User: The target is a thioesterase domain-containing protein from Alphaproteobacteria.

Target sequence: MSDGFDPERFFQLARSVGHGRALGLEYQASGVDWVELALPWRSELVSLPETGIMATGAIVSLVDTCSGTAVWTRLGGFKPIVTLDLRLDYLRPAVAGETVIARCECYKLTRKVAFVRGVAHGGDEARAVAHSVATFMITDPAG

Starting nanobody, numbered sequentially along the chain: EVQLVESGGGLVQAGGSLRLSCVASGITIGNNMLAWYRQPPGNERDWVATIWLDETFYADSVKGRFTVSRDNAKNTLYLQMNSLEPEDTATYYCWDFNAYIWGQGTLVTVSS

The two are predicted to dock like this:
Amino acid sequence: MSDGFDPERFFQLARSVGHGRALGLEYQASGVDWVELALPWRSELVSLPETGIMATGAIVSLVDTCSGTAVWTRLGGFKPIVTLDLRLDYLRPAVAGETVIARCECYKLTRKVAFVRGVAHGGDEARAVAHSVATFMITDPAG
Amino acid sequence: EVQLVESGGGLVQAGGSLRLSCVASGITIGNNMLAWYRQPPGNERDWVATIWLDETFYADSVKGRFTVSRDNAKNTLYLQMNSLEPEDTATYYCWDFNAYIWGQGTLVTVSS
């Protein structure tokens, strides 16, 4: 099998630098067109200390990263991409101590646009924290 | 001004080798995620190879034949291309994922 884009290797590196280190995203699993990442609960990621509820921005970052790497996984490589749209439908808060897992699937790929759907949950998809849809532009240089 | 400048392209016979360079100015490429792409005549730009930190990633079509590397002291990204095939004919571009910039490209022609 080709090892073009390998999400496990990518996230091992990402944890060592920048935004990936700050959030602590952990690779869980992947397939031909999907990626699963975990965001362990940490007090630094909460919106209000007294509730322990994870900040929505952390969940957005988890889902955006998971969605973008699902696109690279389906492409088998590192095409330059940019998020065109990302919408999350929040169903419940992610509570104190709950690791949030996102599973994102690139379900349609055209020449210029990738379409991704996802779910964020705490270990049980039937009790989802959020559902997501995203679109990515596959960028081409203009000049 | 921030620039990436590719060089080292040319005409080569099938089975031959070339080494491409991409020199950065106005930025330090250090730990940036960097890549080579190629655009065959009349086609879309395709990913070739990525280097990030000490790890490298390759498109299936070039794995085992191409090697991406960098020299931080020279602020330069390299692509060593061996066992070239006519299908490798393309304009090759470097890309910096952190700075979001392209070079202007260098043409590689592989004759059969």

Expert: Every structure and every effect on binding described here comes from a prediction model, not from a laboratory experiment.

User: The first candidate swaps E to G at position 55, in the nanobody's CDR2. What happens?

Expert: Predicted affinity is higher, and this becomes the parent sequence. E55 forms a salt bridge with the target's R9 and rests against its L13, whereas G55 only grazes L13. Elsewhere, the binder's Y100 gains contact with target V82. Glycine's small size or backbone freedom may let the nanobody settle better, outweighing the lost salt bridge.

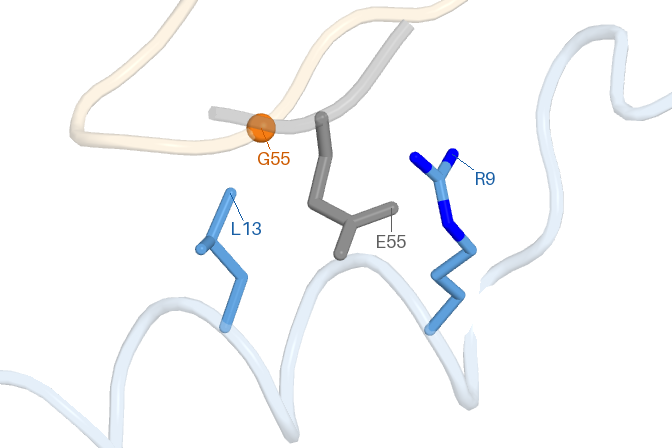
E to G at position 55 near R9 and L13, with the old side chain in gray, the new one in orange and target residues in blue. Dashes in these pictures mark polar contacts in a single prediction; the text goes by what most predictions agree on, which may be fewer bonds.

User: What about F to S at position 57, also in CDR2?

Expert: Predicted binding is sharply reduced, and no reliable pose emerges. In the parent sequence, F57 lies against the target's helical R9, F10 and L13 and its loop residue F78. A small, polar serine probably leaves this largely hydrophobic patch uncovered.

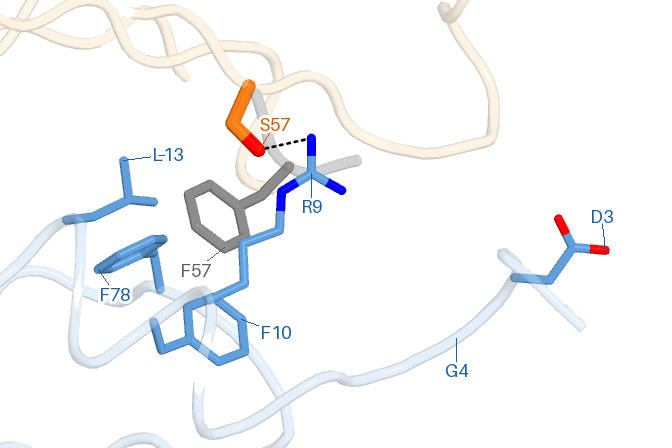
F to S at position 57, with target residues including R9, F10, L13 and F78.

User: Suppose G to L at position 55 comes with F to N at position 97, in CDR3?

Expert: The calculation disfavors the pair. L55 reaches the target's R9 and L13, but N97 gives up the phenylalanine's contacts with W72 and F78 and merely brushes P80. The nanobody shifts: its W47 gains target K79, its W52 gains F78, and the hydrogen bond to the F78 backbone passes from its Y37 to its T50. Binder M33 and R45 lose target F10 and P141, respectively. Lost aromatic packing is a plausible cause, though either swap could be responsible.

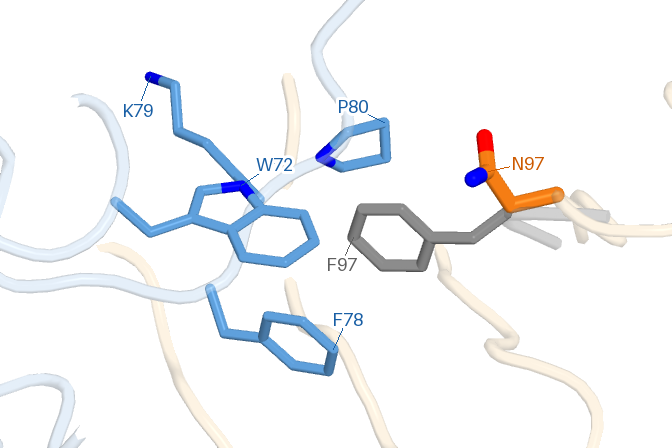
F to N at position 97, with target W72, F78, K79 and P80.

User: And G to V at position 55 together with F to H at position 57?

Expert: Predicted affinity is far lower, with no dependable placement on the target. Valine adds a branched side chain beside target L13, while histidine puts a smaller, more polar ring where F57 meets F10 and F78. Both could hurt, and their effects cannot be separated.

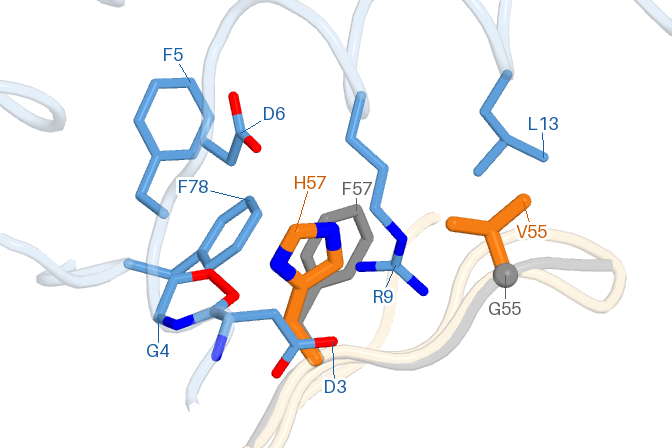
G to V at position 55 and F to H at position 57, laid onto the parent's pose near target R9, L13 and F78.

User: How does G to W at position 55 do alone?

Expert: It is predicted to destabilize the complex severely. G55 just skims target L13, and with tryptophan the model finds no convincing pose. This suggests that the position has little use for bulk, or that the loop needs glycine's flexibility.

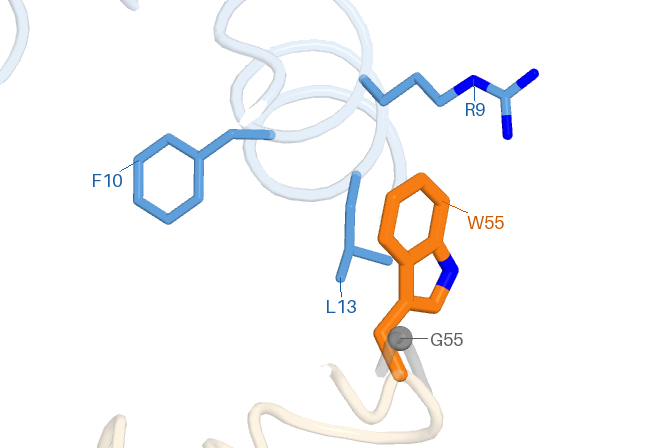
G to W at position 55, beside target R9, F10 and L13.

User: What does F to P at position 57 do?

Expert: The calculation strongly disfavors it, and the binding geometry becomes uncertain. Proline is unlikely to span the target's R9, F10, L13 and F78 as phenylalanine does, and it also constrains the backbone.

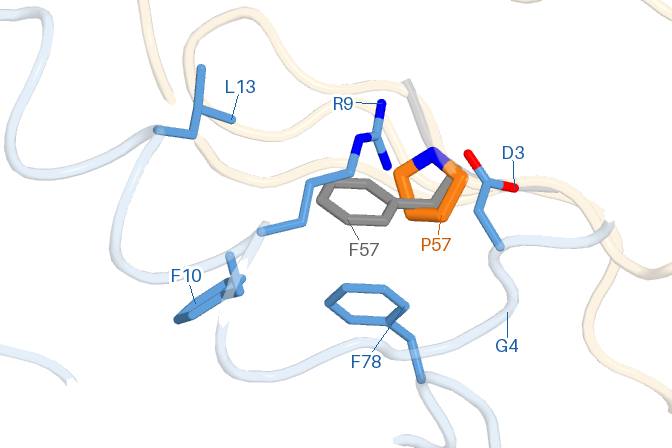
F to P at position 57, overlaid on the parent's pose with target R9, F10, L13 and F78.

User: Next come W to K at position 52 and D to I at position 54, both in CDR2. How do they fare?

Expert: Predicted binding is greatly reduced, leaving no trustworthy pose. W52 sits against the target's F10, L13 and A14, while D54 hardly reaches L13. Lysine would bring a charge onto a nonpolar surface, and isoleucine might disturb the loop, but neither swap is tested alone.

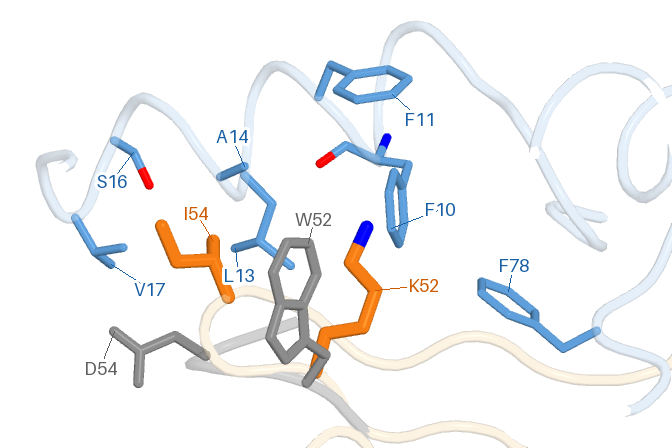
W to K at position 52 and D to I at position 54, placed on the parent's pose near target F10, L13, A14 and V17.

User: In CDR1, what about M to V at position 33?

Expert: Predicted affinity is much lower, and the model cannot place the nanobody with confidence. M33 nestles among the target's aromatic F10, W72 and F78. Valine is hydrophobic too, but probably too short and rigid to follow those rings as methionine does.

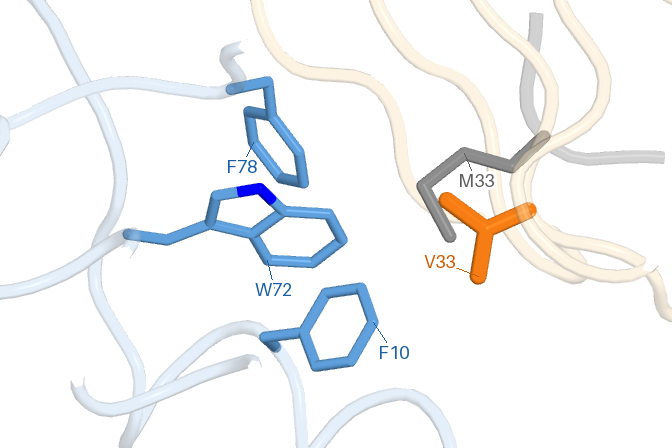
M to V at position 33, with target F10, W72 and F78.

User: What follows from T to Y at position 50, in CDR2?

Expert: This swap is predicted to destabilize the complex greatly, and no credible pose remains. The compact T50 touches target F78, which the binder's M33 and F57 also contact. A tyrosine ring may simply not fit into that shared space.

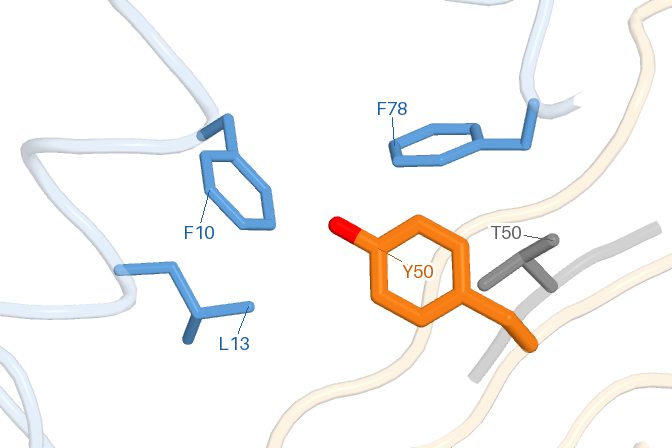
T to Y at position 50, near target F10, L13 and F78.

User: Back at position 33, how about M to W?

Expert: It is heavily disfavored by the calculation, with no well-defined complex. Tryptophan could in principle stack with the target's F10, W72 and F78, but may be too broad to lie where methionine does. Taken with valine, this suggests that the site needs a slender, flexible side chain.

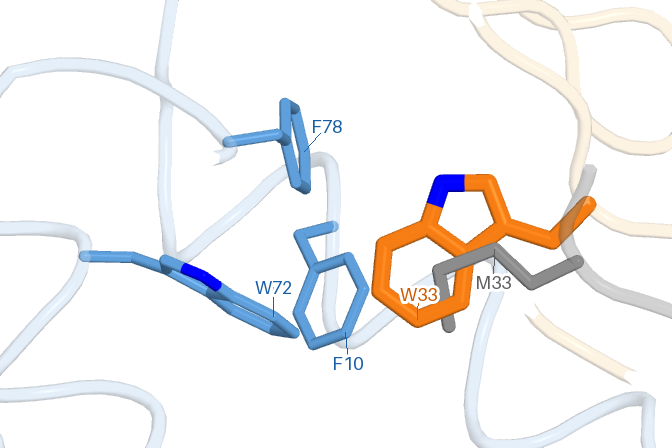
M to W at position 33, among target F10, W72 and F78.

User: What is the result of F to I at position 57?

Expert: Predicted binding is reduced by a wide margin, and the pose is unresolved. Isoleucine keeps the hydrophobic character, but lacks the flat ring that F57 presents to target F10 and F78. Shape appears to matter here as well.

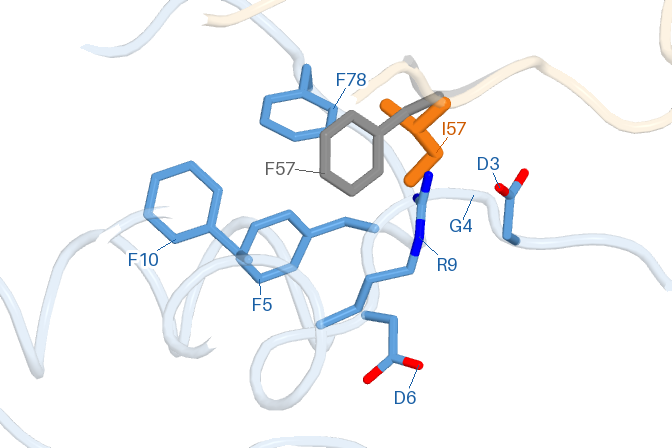
F to I at position 57, superimposed on the parent's pose with target R9, F10 and F78.

User: And F to V at position 57?

Expert: Again predicted affinity is far lower, without a reliable pose. Valine is shorter than isoleucine and presumably covers even less of the target surface from R9 and L13 across to F78.

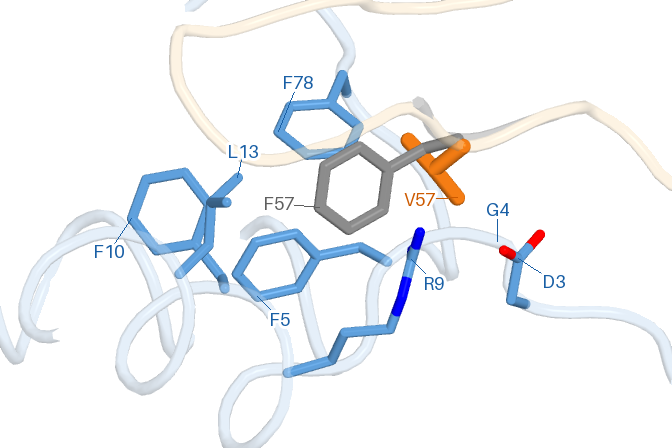
F to V at position 57, set on the parent's pose beside target R9, F10, L13 and F78.

User: How about F to L at position 57?

Expert: The calculation strongly disfavors leucine as well, and yields no convincing arrangement. Leucine branches farther from the backbone than isoleucine or valine, so branch position is unlikely to be the whole problem. The target patch around F10 and F78 seems to need phenylalanine's broad, nonpolar ring.

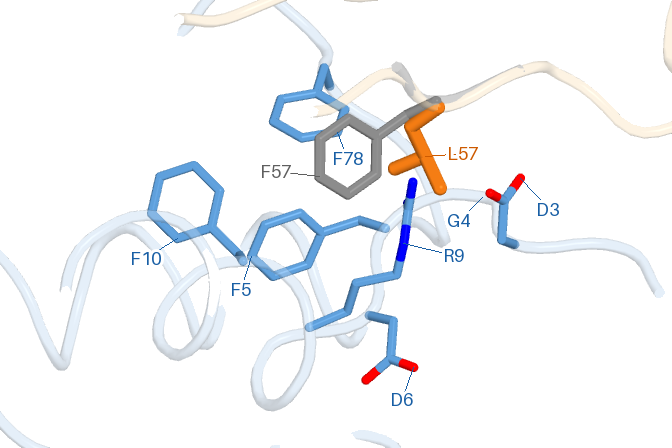
F to L at position 57, laid onto the parent's pose near target R9, F10 and F78.

User: In CDR3, what does N to D at position 98 do?

Expert: Predicted binding is improved, so D98 joins G55 in the parent sequence. The swap adds a negative charge with little change in size. Neither residue touches the target consistently in this comparison, so the contacts do not explain the gain.

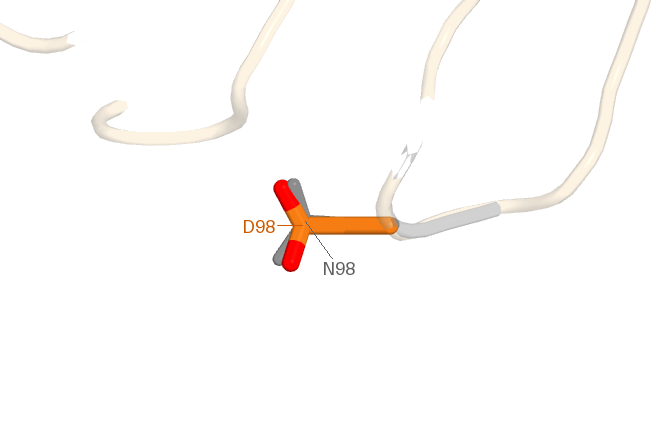
N to D at position 98, with the earlier binder laid onto the new pose and no target residue close enough to be drawn.

User: What about W to L at position 52 with A to G at position 59, both in CDR2?

Expert: The pair is predicted to stabilize the complex, and both swaps are kept. W52 now contacts the target's F10, A14 and H19, and L52 retains F10 and A14. G59 loses alanine's faint contact with target D3, and the binder's L53 lets go of V17. Leucine may cover the nonpolar patch well enough with less bulk, or glycine may relax the backbone, but neither can be credited alone.

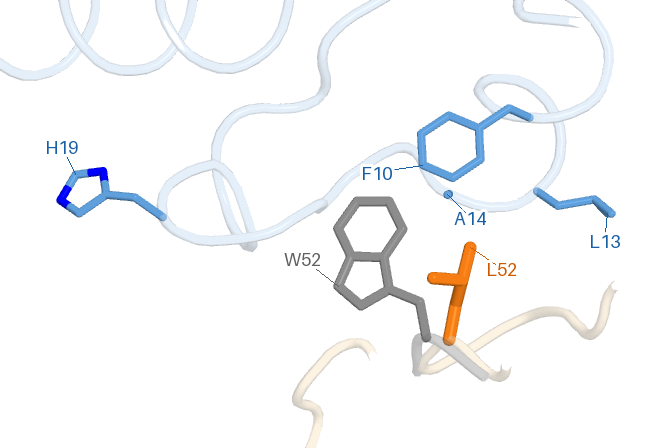
W to L at position 52, with target F10, L13, A14 and H19.

User: Which design comes out best overall?

Expert: The latest candidate, which carries L52, G55, G59 and D98. Its predicted affinity is much higher than that of the starting nanobody, although the modelled interface is only moderately certain.

Final sequence: EVQLVESGGGLVQAGGSLRLSCVASGITIGNNMLAWYRQPPGNERDWVATILLDGTFYGDSVKGRFTVSRDNAKNTLYLQMNSLEPEDTATYYCWDFDAYIWGQGTLVTVSS

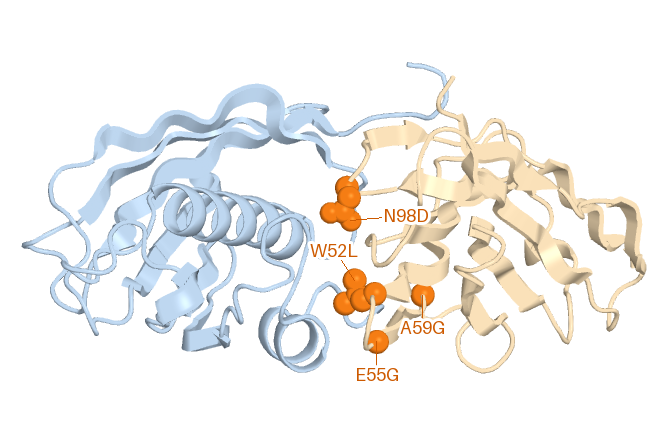
The whole final complex, with the target in pale blue, the binder in pale orange and side chains that differ from the start as orange spheres.

User: So what does this target want from a binder?

Expert: The predictions favor a closely fitted hydrophobic surface over the target's F10, L13, W72 and F78. On the binder, that means a phenylalanine ring at 57, a flexible methionine at 33 and a compact threonine at 50. With less direct evidence, it also means a nonpolar residue at 52 and an aromatic one at 97. Glycine is favored at 55, aspartate at 98, and glycine at 59 in combination with L52.

Other binder positions support the final model but are never varied. Y37 hydrogen-bonds to the target's F78 backbone and Y100 to T83, R45 forms a salt bridge with D140, and W95 and W102 lie against P80 and T139.

The calculations argue against small or aliphatic replacements for F57, a short branched residue at 33, and bulky rings at 33, 50 or 55. Charge at 52 and a polar residue at 97 also look unfavorable, though each appears only alongside another swap.